Mutating a nanobody against a Bacilli oxidoreductase domain protein

A phenylalanine on a helix, with a valine beside it and two alanines a turn away, marks a largely helical site on the Gfo/Idh/MocA-like oxidoreductase C-terminal domain-containing protein from Bacilli. The binder is a nanobody of 115 residues.

Target sequence, possibly one domain of the protein: MGHAILGYNKAGEVIANAHFSMGNYNAGILYSLLDSQKFNAGVSGSGDSSVFTIQQIEKALAAYKVFINNEEPLIEGDYLNPDQTQILKFIKNCLATAQKEGSVKVLFA

Starting nanobody: QLQLVESGGGLVQAGGSMRLSCAASRNVDDYVLGWHRQAPGKQRELVAKILNEAPMYADSVKGRFTISRDNTKNTVYLQMNSLKVEDTAVYYCAAIEYYPERTYWGQGTQVTVSS

Computed backbone of the complex, before any changes:
């Protein structure tokens, strides 16, 4: 079991994905960034989806950039870890879709 | 206009524990909250920060310090266990607004760890 968080465009194509193990700290961050803790069933997502506006995704990106933009975590090599990279890429891909289509749908599986 | 007031600092023996508190003058639900410290002769450094319920720690304090927040009291805490002499510093509370980005700082509270 684990978390599969998927973004969809209006045509039903997956345009963003993030995968995490059960109890993963970074999965919790992504649920929190999207105000979607209610879709976190613990060992996985609930299987529900929601539609997000451009503004909701912009806020998520701004919050995450502030959260990870810190001297201590980045001093050691200027790299994001794989989970941080997943989150950032997921949000950016969702934002790109929302900018083109007005919204983006996210499934929490 | 956001004011942050730290409390709980003081003198403690190495190996001991201490809890810092930081009360905000208004709602901080949409802020990244954190603790930084500045030891004599050093630059201010991050200790811990928290986005909603997700904490992040400097490597030097992982496993010893715990950051938490109580949004009903507009307060952020730092529980410091297994304290070392090198943890001696002035500890500052920070609140970071991220839309648009703006940082507010407290006045600081002294923590002194004696051997």

Nothing here is measured in a lab: the structures are predicted, and each effect is judged by a computed score for the interface. Residues are numbered sequentially along each chain, without an antibody numbering scheme. Each mutant is compared with the parent sequence, meaning the best design so far.

What happens with Leu51Val, which shortens a CDR2 leucine lying against target Leu33 and Phe67?

Result: The mutant underperforms badly in silico, with no reliable placement on the target, and is dropped. Valine may lack the reach for this hydrophobic patch.

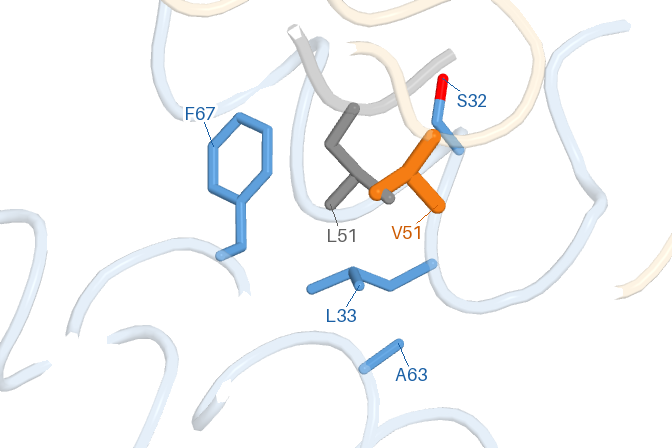
Leu51Val near target Ser32, Leu33, Ala63 and Phe67, with the old side chain gray, the new one orange and target residues blue. Throughout, dashed lines are the polar contacts of just the one model drawn; only those that persist from model to model count as bonds in the text.

Binder Glu53 in CDR2 has no steady partner, while Ile96 in CDR3 rests on target Val66. How do Glu53Val and Ile96Thr fare together?

Result: The pair is predicted to be harmless but brings no gain, so the parent sequence stays. Thr96 still meets target Val66, and Val53 grazes target Ser32 and Gln37. Binder Asn52 loses its hydrogen bond to target Ser32, and binder Ala54 leaves target Tyr25, suggesting that neither contact is essential.

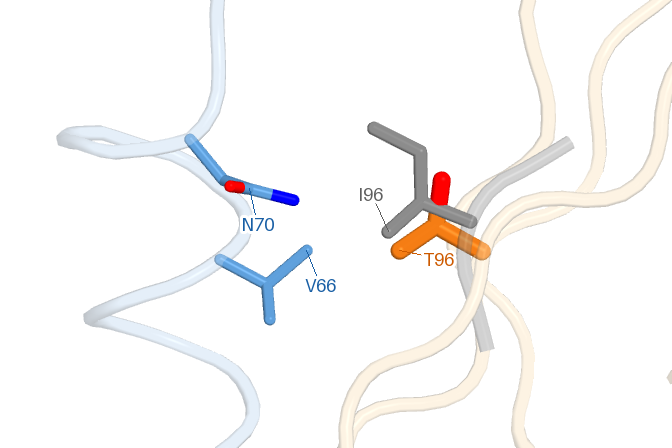
Ile96Thr with target Val66 and Asn70.

In CDR3, Tyr98 lies across target Lys59, Ala62, Ala63 and Val66. What does Tyr98His do?

Result: Predicted affinity is much lower, no convincing complex forms in the model, and tyrosine stays. A smaller, more polar ring probably suits this mostly nonpolar helix face poorly.

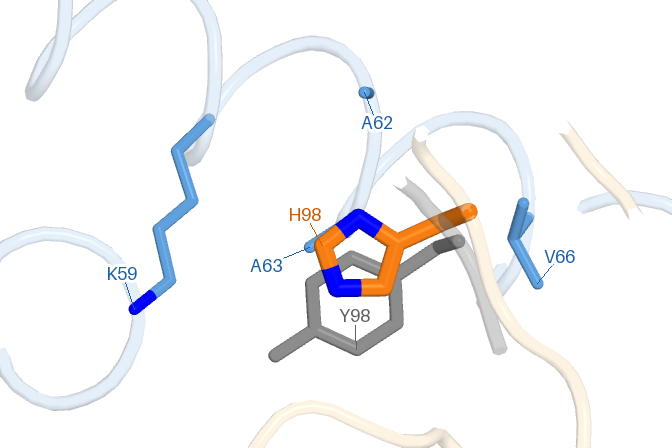
Tyr98His with target Lys59, Ala62, Ala63 and Val66.

What if Ile96Thr, at the contact with target Val66, comes with Tyr99Phe, which changes a CDR3 tyrosine hydrogen bonded to target Glu58?

Result: This mutant is superior by the score and becomes the parent sequence. Thr96 stays on target Val66, while Phe99 settles against target Ala62. Binder Asn52 now bonds to the backbone of target Ser32, and binder Ala54 parts from target Tyr25. Nonpolar packing may be worth more than the old hydrogen bond, but neither mutation is tested alone.

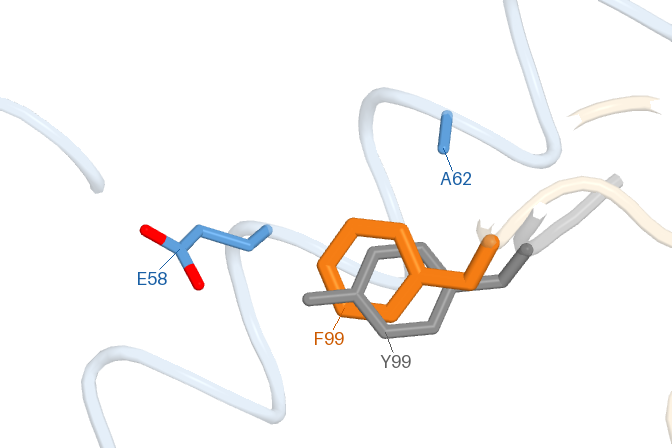
Tyr99Phe with target Glu58 and Ala62.

In this parent sequence, Leu51 touches target Leu33, Ala63 and Phe67. How does Leu51Val fare here?

Result: It is predicted to be harmful and is not kept. Of those partners, Val51 retains only Phe67, consistent with a shorter reach. Binder Glu53 gains a hydrogen bond to target Ser32, while framework Leu46 loses target Leu74.

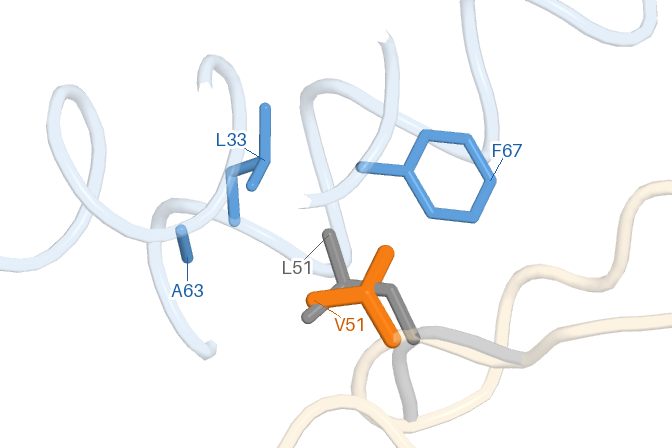
Leu51Val with target Leu33, Ala63 and Phe67.

Met56 in CDR2 also leans on target Phe67. What follows from Met56Val?

Result: The mutant is far inferior by the score and cannot be placed with confidence, so methionine remains. Its long, flexible side chain probably fits against the aromatic ring in a way that short, branched valine cannot.

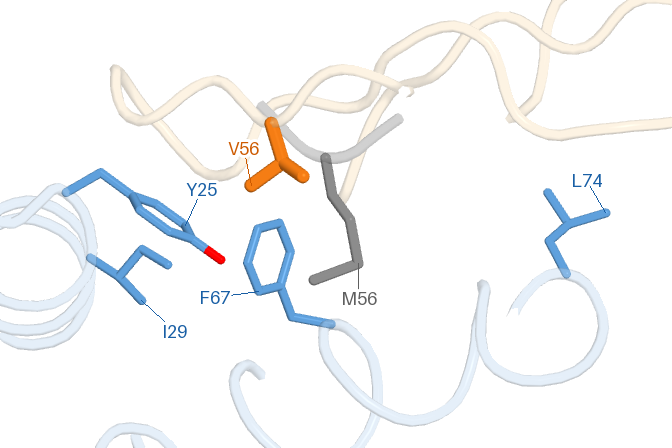
Met56Val with target Tyr25, Ile29, Phe67 and Leu74.

What if Leu51Val, at the patch of target Leu33, Ala63 and Phe67, is paired with Glu101Gly, removing a CDR3 side chain that touches target Val66?

Result: Predicted affinity is about unchanged, and the parent sequence stands. Val51 now reaches target Leu33 and Phe67, while Gly101 has no stable contact. Among other shifts, binder Val32 gains target Phe67, and binder Pro55 loses its backbone hydrogen bond to target Tyr25. Since Leu51Val alone underperforms, glycine seems to compensate, perhaps by letting the nanobody settle differently.

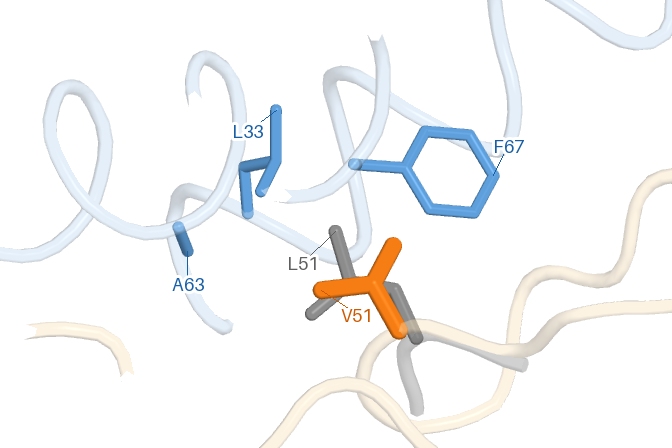
Leu51Val in the double mutant, with target Leu33, Ala63 and Phe67.

How does Tyr98Val fare, putting a small hydrophobic group in place of the ring that spans target Lys59, Ala62, Ala63 and Val66?

Result: It underperforms in silico and is set aside. Val98 covers only the two target alanines, so it appears too small for this surface.

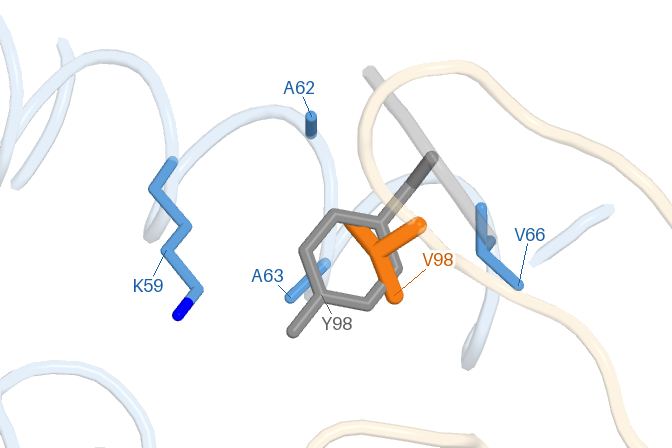
Tyr98Val with target Lys59, Ala62, Ala63 and Val66.

What about Tyr98Leu on that same helix face, together with Tyr57Phe, at a CDR2 residue that only brushes target Leu74?

Result: The mutant is about level by the score and is not adopted. Leu98 covers target Ala62, Ala63 and Val66, while Phe57 has no lasting contact. Binder Met56 picks up target Ile68, and binder Phe99 picks up target Lys59. Leucine may be long enough to replace much of the ring's packing, though the second mutation clouds the comparison.

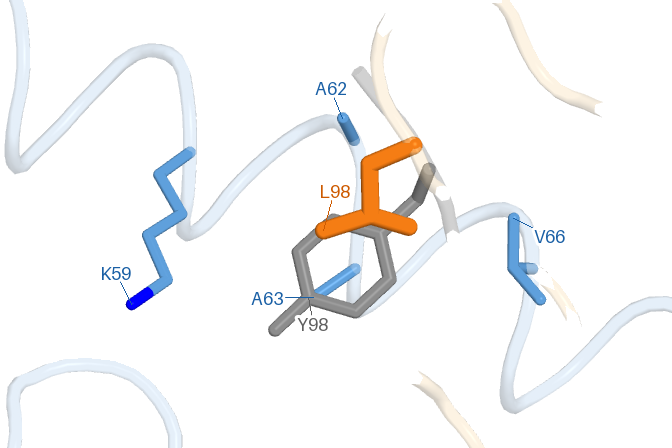
Tyr98Leu with target Lys59, Ala62, Ala63 and Val66.

Val32 in CDR1 and Thr96 in CDR3 both meet target Val66. What comes of enlarging them with Val32Phe and Thr96Trp?

Result: The pair is predicted to be very harmful, gives no trustworthy complex, and is discarded. Two large rings probably crowd the space around target Val66, although either alone might be responsible.

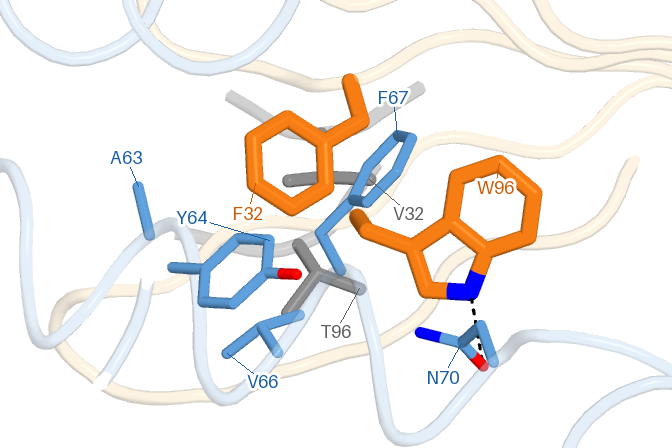
Val32Phe and Thr96Trp with target Ala63, Tyr64, Val66, Phe67 and Asn70.

Asp30 in CDR1 sits against target Lys59 and forms a salt bridge with it. What is the effect of Asp30Tyr?

Result: Predicted affinity is far lower, so aspartate stays. Tyr30 hardly reaches the lysine, and framework Leu46 loses target Leu74. The likely cost is the charge pairing, which a neutral ring cannot supply.

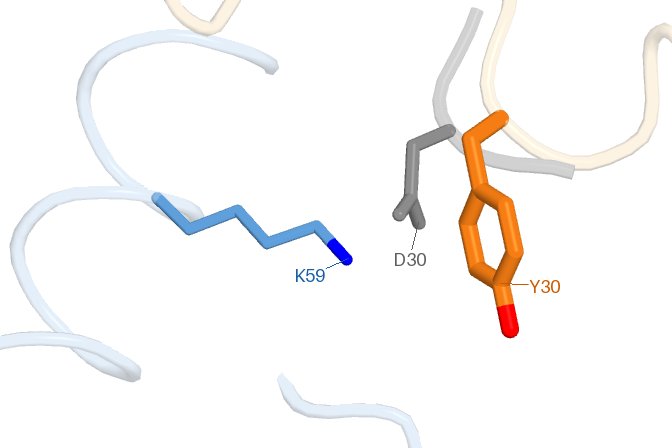
Asp30Tyr with target Lys59.

Lys49 in CDR2 lies along target Phe67 and hydrogen bonds to its backbone. What happens when Lys49Phe joins Tyr98Ile, at the position covering target Lys59, Ala62, Ala63 and Val66?

Result: The mutant underperforms severely in silico, lacks a dependable pose, and is dropped. Phenylalanine's side chain cannot donate the hydrogen bond, and isoleucine may fit the helix poorly, but the two effects cannot be separated.

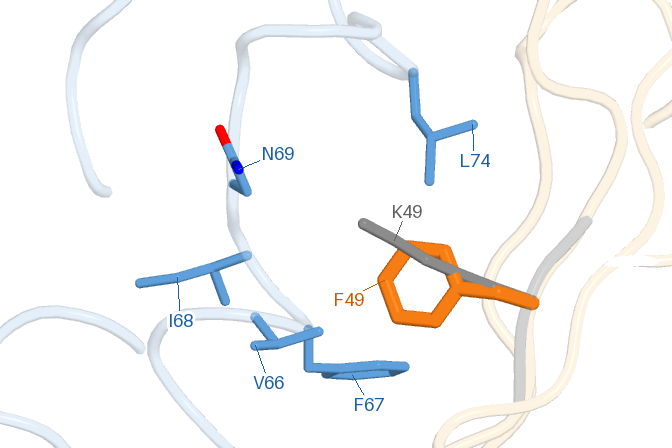
Lys49Phe laid onto the earlier design's pose, with target Val66, Phe67, Ile68, Asn69 and Leu74.

Binder Met56 contacts target Phe67, whereas Glu97 in CDR3 has no regular partner. How do Met56Glu and Glu97Asp perform?

Result: They are much inferior by the score, with no confident docking, and neither is kept. A charge beside the target's aromatic ring is plausibly costly, though shortening binder Glu97 may also matter.

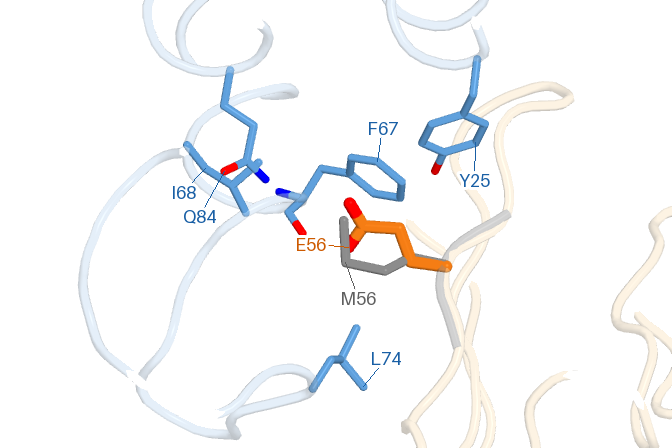
Met56Glu laid onto the earlier design's pose, with target Tyr25, Phe67, Ile68, Leu74 and Gln84.

What does Tyr98Lys do, swapping the ring over target Lys59, Ala62, Ala63 and Val66 for a long, positively charged chain?

Result: It is predicted to be strongly harmful, leaves the binding geometry uncertain, and is rejected. The charge would probably sit on nonpolar surface and near the like charge of target Lys59.

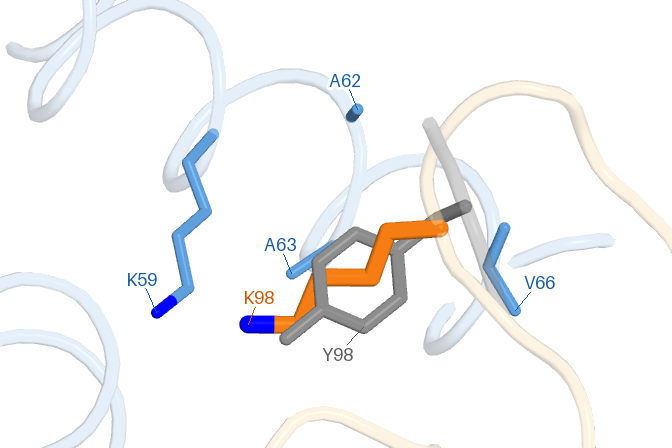
Tyr98Lys laid onto the earlier design's pose, with target Lys59, Ala62, Ala63 and Val66.

Pro100 in CDR3 makes no consistent contact with the target. What comes of Pro100Ser?

Result: The mutant outperforms the parent sequence by a wide margin in silico and replaces it. Ser100 has no steady contact either. Elsewhere, binder Val32 gains target Phe67, binder Phe99 gains target Lys59, and binder Glu53 hydrogen bonds to target Ser32. Some packing is lost, including binder Tyr98 on target Val66. Removing proline's backbone constraint may let the loop seat its other residues more favorably.

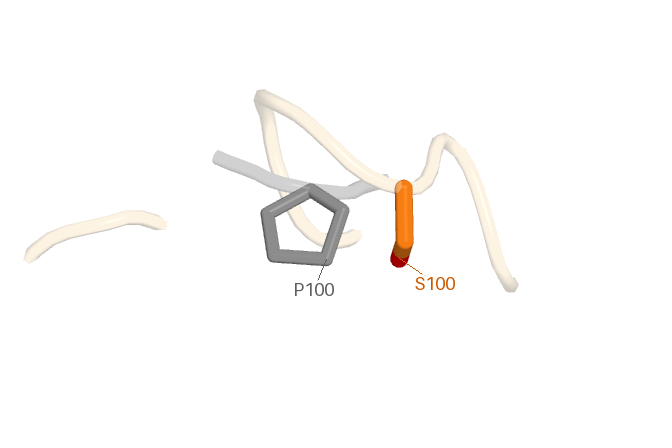
Pro100Ser, with no target residue close enough to be drawn.

Binder Glu97 now skims target Val66. How does Glu97Ile fare?

Result: Predicted affinity is much lower, and glutamate is retained. Ile97 touches the same valine just as lightly, so the contacts do not explain the drop.

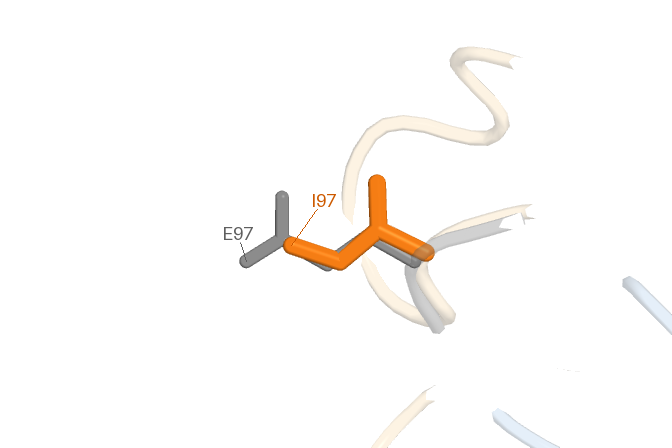
Glu97Ile, with no target residue close enough to be drawn.

Asn52 in CDR2 hydrogen bonds to the backbone of target Ser32. What happens when Asn52Gln lengthens it by one carbon?

Result: The mutation is predicted to be helpful and is carried forward. Gln52 only grazes target Ser32, so the contacts offer no clear reason for the gain.

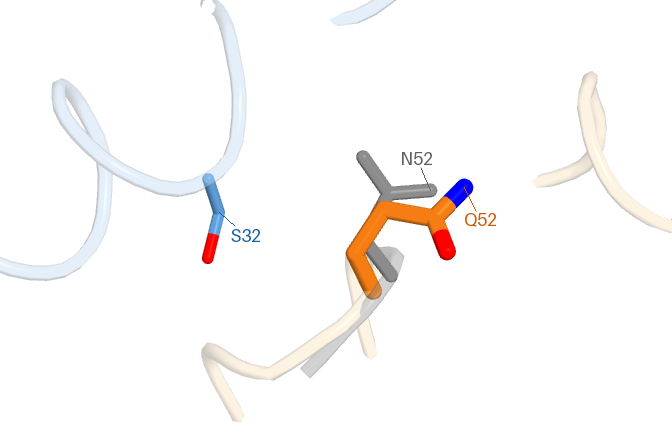
Asn52Gln with target Ser32.

The best design overall carries Asn52Gln, Ile96Thr, Tyr99Phe and Pro100Ser. It is far superior to the start by the score, and its interface is predicted with confidence.

Final nanobody: QLQLVESGGGLVQAGGSMRLSCAASRNVDDYVLGWHRQAPGKQRELVAKILQEAPMYADSVKGRFTISRDNTKNTVYLQMNSLKVEDTAVYYCAATEYFSERTYWGQGTQVTVSS

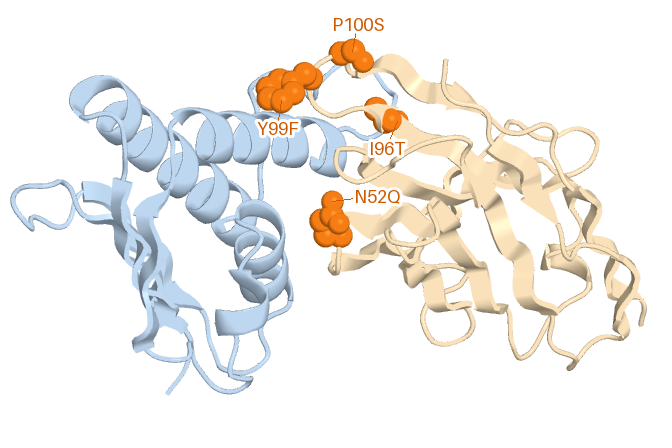
The whole final complex, with the target pale blue, the binder pale orange and side chains that differ from the start as orange spheres.

The predictions favor a binder that surrounds target Phe67 with long side chains: leucine at 51, which also reaches target Leu33, methionine at 56, and lysine at 49 with its hydrogen bond to the target backbone. Against target Val66 they favor compact residues, such as binder Val32 and Thr96. Along target Lys59, Ala62 and Ala63 they favor a sizeable, mostly nonpolar residue at binder position 98, tyrosine or perhaps leucine, with Phe99 alongside and Asp30 supplying the salt bridge.

At the binder's margins, the predictions prefer serine to proline at 100, glutamate to isoleucine at 97, and glutamine to asparagine at 52, although these residues have little direct contact. They argue against valine alone at 51 or 56, a small, more polar or positive residue at 98, and giving up the salt bridge at 30. Less certainly, since the evidence comes from double mutants, they disfavor charge at 56, an aromatic ring at 49, and bulky rings at both 32 and 96.